An arginine among acids: reading a binder's interface on a bleomycin resistance protein

The most distinctive residue at this site is an arginine, the only basic side chain in a patch of the target otherwise rich in glutamate and aspartate. Beside it runs a loop that mixes an acid with small and greasy residues. A binder here has to satisfy charge and bury nonpolar surface at once.

The target is the bleomycin resistance protein from Flavobacterium, possibly one domain of it. Proteins of this family protect cells by binding and sequestering the drug.

Target sequence: MIEHIHPKLPMRNRAQTVEFYEKFLKFADVSAMPYPEYLILEKDNCELHFFLFENLVPEENYGQIYLRVRDIKSFYNELLSRNVPIHPNGNLEEKPWGQLEFSMLDPDNNLLTFGESL

The binder is an 89-residue helical minibinder.

Starting binder sequence: SREAIRRALEEAARDEEARREVLRLLSKSERLLRAYLEEFEAAGGEEGREMLSYMLYNAARRLGDREALDRLFAGHPHVREEERRRQAQ

Backbone model:
């Protein structure tokens, strides 16, 4: 039986990734140890893993995740009020597949898409 | 109680889910963080000390508890060194 699925995304620098996700999205570092090669972040019921790839070229990164959220309008507006960087072409928008979505890039160009059902 | 805290710390040293539960609890209460830190310092054991100190450090960072951070740095140079590396970015 598969019990859980946790996305694994590349990062160039552990401290940079921790800072971004803690500051802008309020994830917590739940790693057992601060080894530079790996990072585990948690927020609510979500767990994200990151592996070190120092030589990653961000423009070649296809890492992406989809996050289902509640109260996406409030969440989006709160991020804007704190000047959190939203992807220029990923402003909050109703999509043909029945979702209200926005997106952002992390420091390594991993794409985060947030969505809520209409 | 002090006894309940010691038991929780012992479980956190042995079990990842217990450690995450403690971290979640402590990240919401400076009073509890300080109580746990006191019992952690009093215990003096070797098993799981680095993991527990990192857990307490992450809770203290989330709360912005400068006193707790100072105590962790004073007693745990490895936590201080890791914070220095993190801030150099």
């Amino acid at each position: 039986m598969i019990e859980h699925i946790h996305p694994k995304l590349p990062m160039r620098n552990r401290a940079q990734t921790v800072e971004f996700y803690e500051k802008f999205l309020k994830f917590a570092d739940v790693s057992a140890m601060p080894y530079p090669e790996y990072l585990i972040l948690e927020k609510d019921n979500c767990e994200l893993h990151f592996f070190l790839f120092e030589n990653l070229v961000p423009e070649e990164n296809y890492g992406q995740i989809y996050l289902r959220v509640r109260d996406i309008k409030s969440f989006y507006n709160e991020l804007l009020s704190r000047n959190v960087p939203i992807h220029p072409n990923g402003n909050l928008e109703e999509k043909p597949w029945g979702q209200l979505e926005f997106s952002m890039l992390d420091p390594d160009n991993n794409l985060l898409t947030f969505g809520e059902s209409l | 109680s002090r006894e309940a805290i010691r038991r929780a710390l012992e479980e956190a040293a042995r079990d990842e889910e217990a450690r995450r539960e403690v971290l979640r609890l402590l990240s919401k209460s400076e009073r509890l963080l300080r109580a746990y830190l006191e019992e952690f310092e009093a215990a003096g054991g070797e098993e799981g000390r680095e993991m527990l100190s990192y857990m307490l450090y992450n809770a203290a960072r989330r709360l912005g508890d400068r006193e707790a951070l100072d105590r962790l740095f004073a007693g745990h140079p490895h936590v201080r060194e890791e914070e220095r590396r993190r801030q150099a970015q």

The structures and binding outcomes described here were all computed; none was measured in the laboratory.

On the target, the lone arginine is Arg14, the acids are Glu19, Glu22, Asp29, Glu42 and Glu47, and the loop runs from Ala28 to Pro34. The starting binder met them mainly with its second and fourth helices, helped by its sixth. Each candidate below changed the best design so far.

The first candidate carried Y54L, in the binder's fourth helix. Tyr54 hydrogen-bonded to the target's Arg14 and Asp29 and lay against Asp29, Ser31, Met33 and Pro34. Benchmarked against the starting design, the Y54L variant was predicted to rank far lower for binding, so the start was kept. The model gave no trustworthy placement for the new side chain. Leucine is greasy but cannot hydrogen-bond through its side chain, which probably left Arg14 and Asp29 unsatisfied.

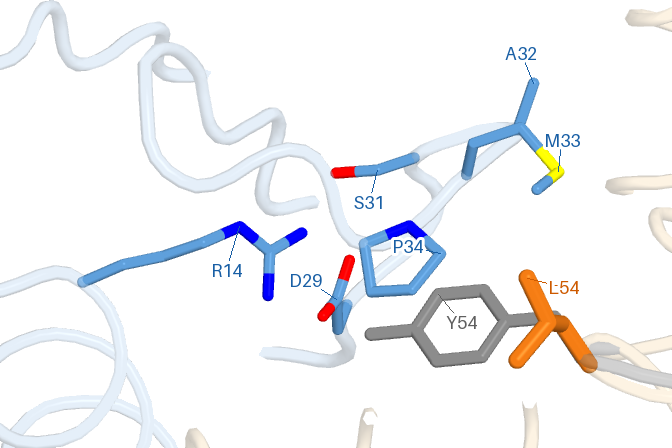
Close-up of Y54L laid onto the earlier design's pose, with the old side chain gray, the new one orange and the target's Arg14, Asp29, Ser31, Ala32, Met33 and Pro34 blue. Each close-up shows one of several predicted models, with close polar atoms joined by dashes; the text goes by what most predictions agree on, which may be fewer bonds.

Next came R24Y, in the binder's second helix. Arg24 formed a salt bridge with the target's Glu42. It would seem from the predictions that R24Y leaves affinity for the target much lower, and the starting design stayed in place. No reliable pose emerged for Tyr24. The likely cost was the positive charge, since a neutral tyrosine cannot form a salt bridge with Glu42.

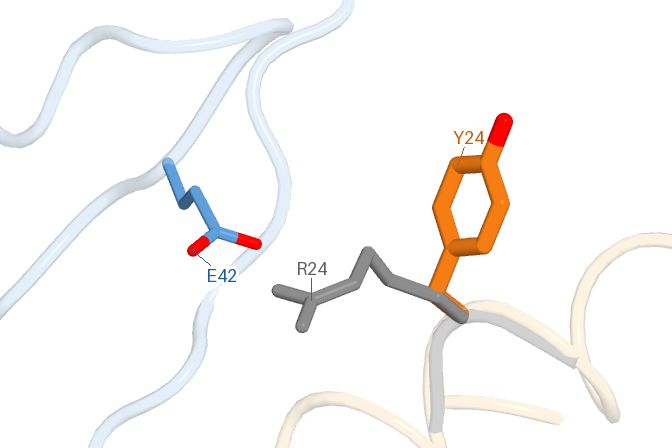
Close-up of R24Y laid onto the earlier design's pose, showing the target's Glu42.

Another candidate returned to the binder's Tyr54 with Y54N. The old residue was the same tyrosine, hydrogen-bonded to the target's Arg14 and Asp29 and resting on the loop. Predicted binding to the target is what was examined for the Y54N variant, and the result was a large loss relative to the starting design, which was kept. Again the interface could not be placed with confidence. Asparagine is polar but small and has no aromatic ring, so it probably could not cover the loop as tyrosine did.

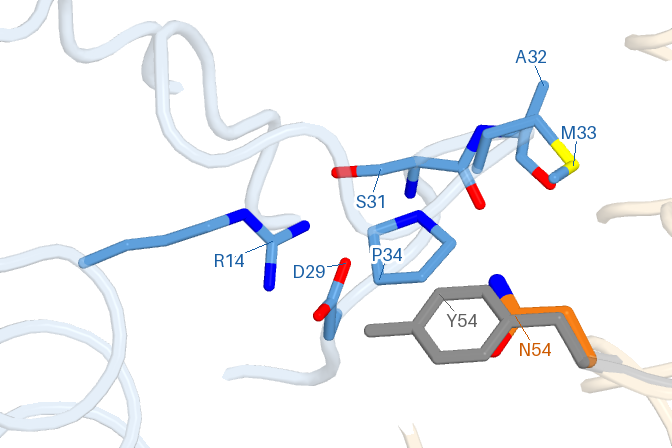
Close-up of Y54N laid onto the earlier design's pose, showing the target's Arg14, Asp29, Ser31, Ala32, Met33 and Pro34.

The next edit, R19H, fell in the binder's second helix, where Arg19 lay against the target's Ala32. Computationally, the binder carrying R19H bound favorably compared with the starting design, and it became the best design so far. His19 made only light contact with the target's Val30, Ser31 and Ala32. Elsewhere, the binder's Arg61 gained a salt bridge with Glu19, and its Asn58 and Arg86 settled against Asp29 and Glu19, while its Arg20 lost its salt bridge with Glu42. A smaller side chain that is still polar may simply suit this small-residue stretch better.

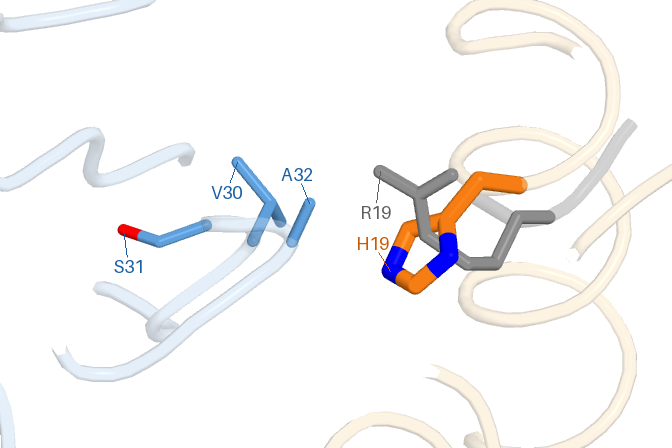
Close-up of R19H, showing the target's Val30, Ser31 and Ala32.

With His19 in place, L23I was tried in the same binder helix. Leu23 packed against the target's Val30. Benchmarked against the best design so far, the L23I variant was predicted to rank lower for binding, and it was not carried forward. Ile23 still touched Val30, and the binder's His19 even gained a hydrogen bond to the backbone of Ser31, but its Glu82 lost contact with Pro34. The two side chains are equally greasy, so the difference may lie in shape; the contacts alone do not settle it.

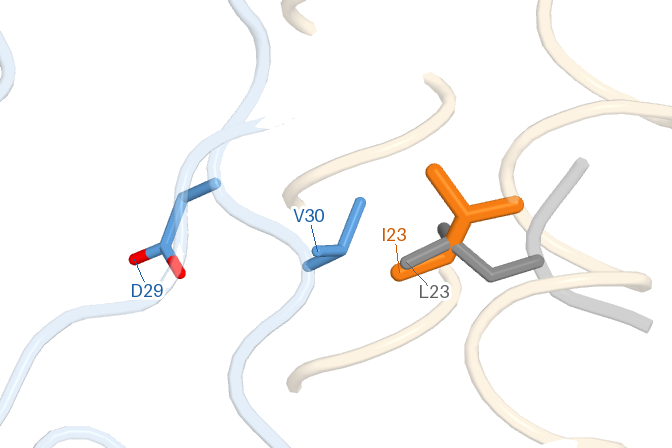
Close-up of L23I, showing the target's Asp29 and Val30.

H19I then changed the binder's newly placed histidine, which lightly touched the target's Val30, Ser31 and Ala32. It would seem from the predictions that H19I leaves affinity for the target much lower, so His19 stayed. The model could not place the isoleucine dependably. Isoleucine offers grease but no polar group, which suggests that nonpolar character alone was not enough at this position.

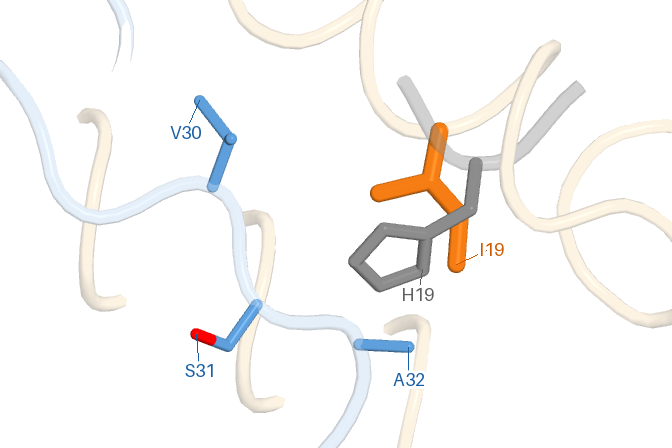
Close-up of H19I, showing the target's Val30, Ser31 and Ala32.

Y54R was the next candidate. In this background the binder's Tyr54 kept its hydrogen bonds to the target's Arg14 and Asp29 and also reached Ala32, along with Ser31, Met33 and Pro34. Predicted binding to the target is what was examined for the Y54R variant, and the result was a large loss relative to the best design so far, which stood. No dependable pose was found. Arginine could in principle pair with Asp29, but it would also bring a second positive charge near Arg14, and it lacks the aromatic ring.

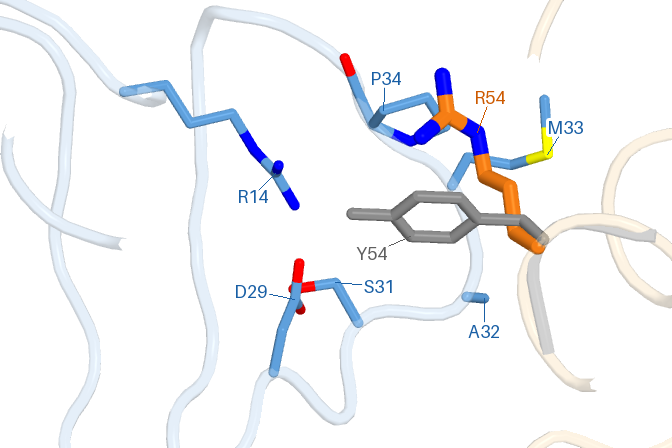
Close-up of Y54R laid onto the earlier design's pose, showing the target's Arg14, Asp29, Ser31, Ala32, Met33 and Pro34.

R31E fell in the binder's third helix, at a residue with no steady contact with the target. Computationally, the binder carrying R31E bound far less favorably than the best design so far, and the edit was dropped. Glu31 made no steady contact either; the only recorded loss was between the binder's Gln89 and the target's Glu19. The contacts do not explain so large a drop, though a negative charge in place of a positive one may sit poorly opposite a mostly acidic site.

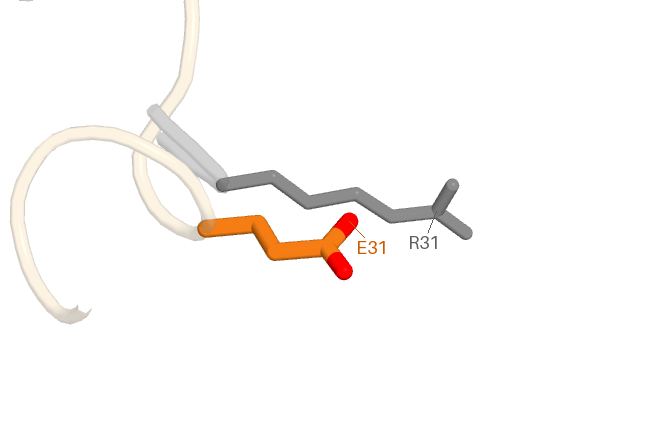
Close-up of R31E, where no target residue is close enough to be drawn.

R20H returned to the binder's second helix. Arg20 packed on the target's Val30, hydrogen-bonded to its backbone and formed a salt bridge with Glu47. Benchmarked against the best design so far, the R20H variant was predicted to rank far lower for binding, and Arg20 was retained. The histidine had no confidently modelled position. Histidine is shorter and usually only weakly charged, so it probably could not replace both the reach and the salt bridge.

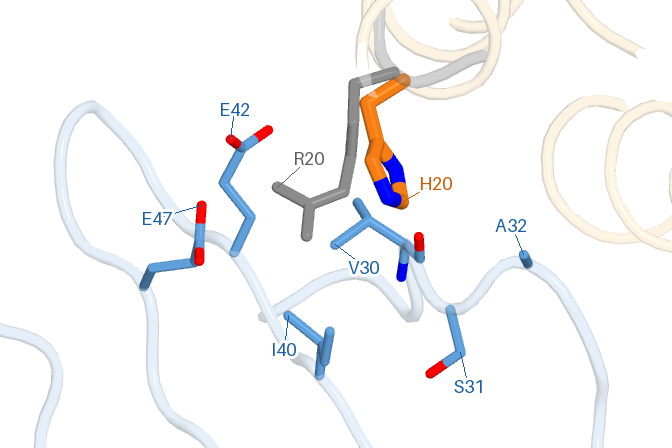
Close-up of R20H laid onto the earlier design's pose, showing the target's Val30, Ser31, Ala32, Ile40, Glu42 and Glu47.

N58L, in the binder's fourth helix, replaced an asparagine that lay against the target's Asp29. It would seem from the predictions that N58L leaves affinity for the target higher, and the edit was carried forward alongside His19. Leu58 still lay against Asp29. Around it, the binder's Arg62 gained a hydrogen bond to the backbone of Asp29 and its Arg86 a salt bridge with Glu19, while its Tyr54 no longer packed on Asp29. Leucine is not an obvious partner for an acid, so the benefit may have come through these neighboring arginines.

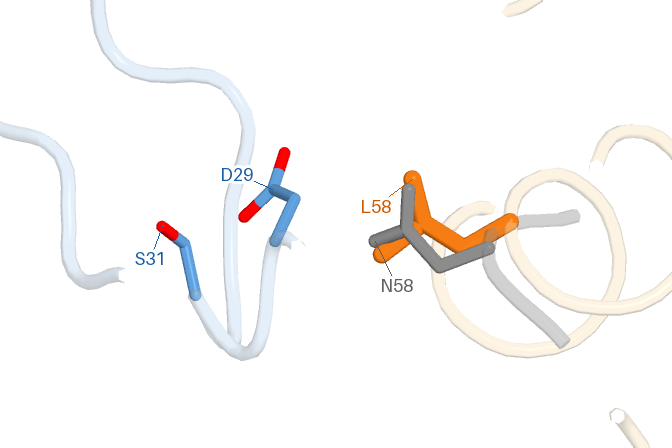
Close-up of N58L, showing the target's Asp29 and Ser31.

M51W changed a methionine in the same binder helix that packed on the target's Ala32. Predicted binding to the target is what was examined for the M51W variant, and the result was a loss relative to the best design so far, which kept Met51. Trp51 packed on Met33 instead of Ala32. The bulkier ring was perhaps too large to keep the contact with small Ala32.

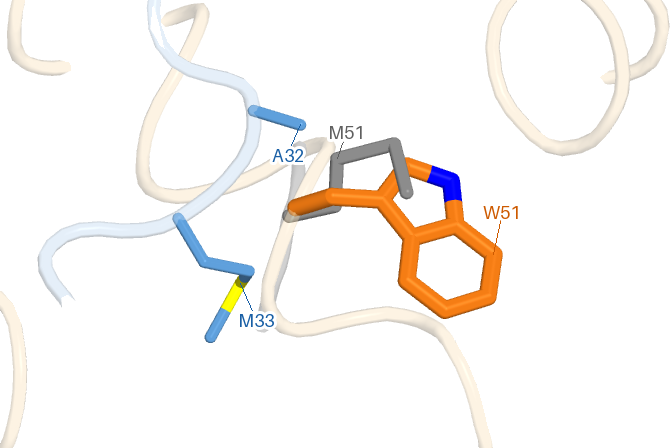
Close-up of M51W, showing the target's Ala32 and Met33.

R61Y replaced a binder arginine that formed salt bridges with the target's Glu19 and Glu22. Computationally, the binder carrying R61Y bound far less favorably than the best design so far, so Arg61 remained. Tyr61 could not be positioned with any certainty. Losing a positive charge that faced two acids is the likely cause.

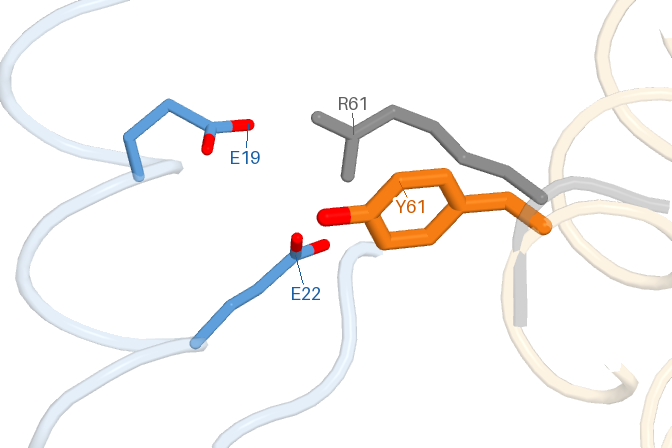
Close-up of R61Y laid onto the earlier design's pose, showing the target's Glu19 and Glu22.

Y54R was then tested again, now beside Leu58. The binder's Tyr54 still hydrogen-bonded to the target's Arg14 and Asp29 and packed on Ser31, Met33 and Pro34. Benchmarked against the best design so far, this Y54R variant was predicted to rank far lower for binding, and the tyrosine stayed. The pose was once more unreliable. The new neighbor did not rescue the arginine, in keeping with the earlier inference about charge and the missing ring.

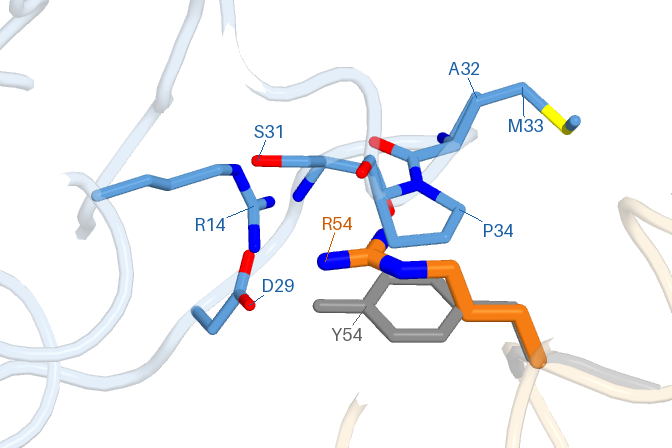
Close-up of Y54R beside Leu58, laid onto the earlier design's pose, showing the target's Arg14, Asp29, Ser31, Ala32, Met33 and Pro34.

E82R reversed a charge in the binder's sixth helix. Glu82 formed a salt bridge with the target's Arg14 and packed on Pro34. It would seem from the predictions that E82R leaves affinity for the target much lower, and the edit was set aside. The model offered no firm placement for Arg82. Exchanging an attractive pair for two positive charges probably explains much of the drop.

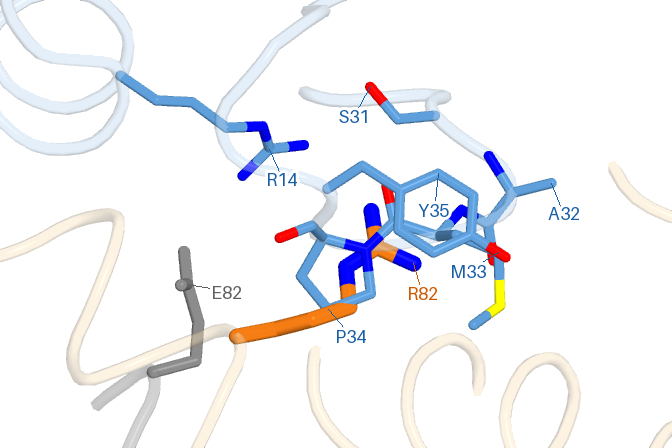
Close-up of E82R laid onto the earlier design's pose, showing the target's Arg14, Ser31, Ala32, Met33, Pro34 and Tyr35.

L58Q put a polar side chain where the binder's Leu58 lay against the target's Asp29. Predicted binding to the target is what was examined for the L58Q variant, and the result was a loss relative to the best design so far, so Leu58 was kept. Gln58 also rested on Asp29, and the binder's His19 gained contact with Ala32, but its Leu23 lost Val30 and its Tyr54 lost Ser31. A nonpolar side chain may support the surrounding packing better.

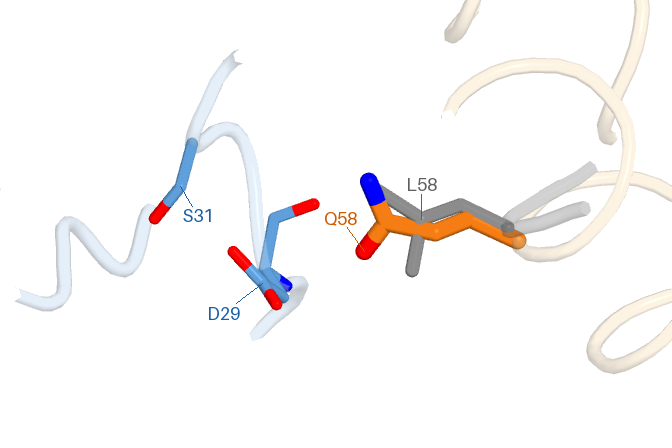
Close-up of L58Q, showing the target's Asp29 and Ser31.

L58P altered the same binder residue, again starting from leucine against the target's Asp29. Computationally, the binder carrying L58P bound far less favorably than the best design so far, and it was not adopted. No credible pose was obtained. Proline tends to disrupt helices, and this position lies in one, so damage to the helix itself is the likely reason.

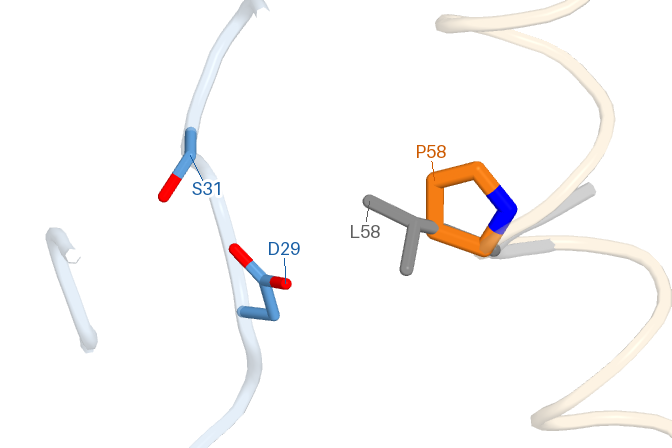
Close-up of L58P laid onto the earlier design's pose, showing the target's Asp29 and Ser31.

The overall best design was therefore the start with R19H/N58L. It was predicted to bind far better than the starting design, with a confidently modelled interface.

Final binder sequence: SREAIRRALEEAARDEEAHREVLRLLSKSERLLRAYLEEFEAAGGEEGREMLSYMLYLAARRLGDREALDRLFAGHPHVREEERRRQAQ

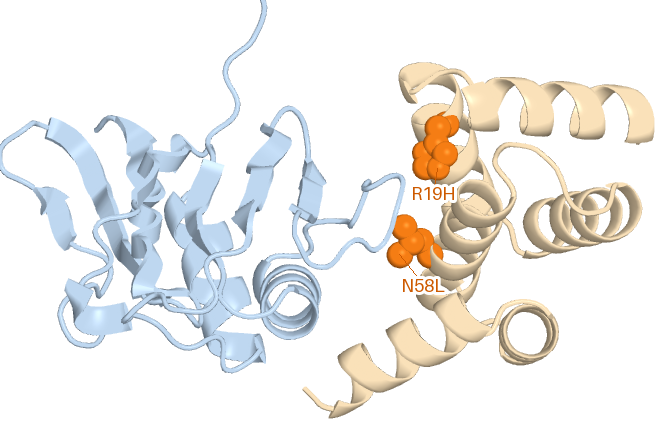
The whole final complex, with the target pale blue, the binder pale orange and the side chains changed by R19H/N58L as orange spheres.

What the predictions favor on this target is a binder that answers each charge with its opposite and keeps one versatile aromatic at the center. Position 54 wants tyrosine: leucine, asparagine and arginine all failed there, and none of them combines an aromatic ring with hydrogen bonding to the target's Arg14 and Asp29. Positions 20, 24 and 61 want arginine, facing Glu47, Glu42 and the Glu19/Glu22 pair; the neutral or weakly charged replacements tried there fared far worse. Position 82 wants an acid for Arg14, and a basic residue there should be avoided.

Against the loop, the predictions favor fit over bulk or grease alone. Leucine at 23 and methionine at 51 outdid isoleucine and tryptophan beside Val30 and Ala32. Position 19 favored histidine over both arginine and isoleucine, though its contacts were light and the reason remains uncertain. Position 58 favored leucine over asparagine and glutamine, perhaps through its neighbors, and proline there is best avoided. Finally, the poor showing of glutamate at position 31 is a caution that a residue without steady contact can still matter, even when the contacts do not say why.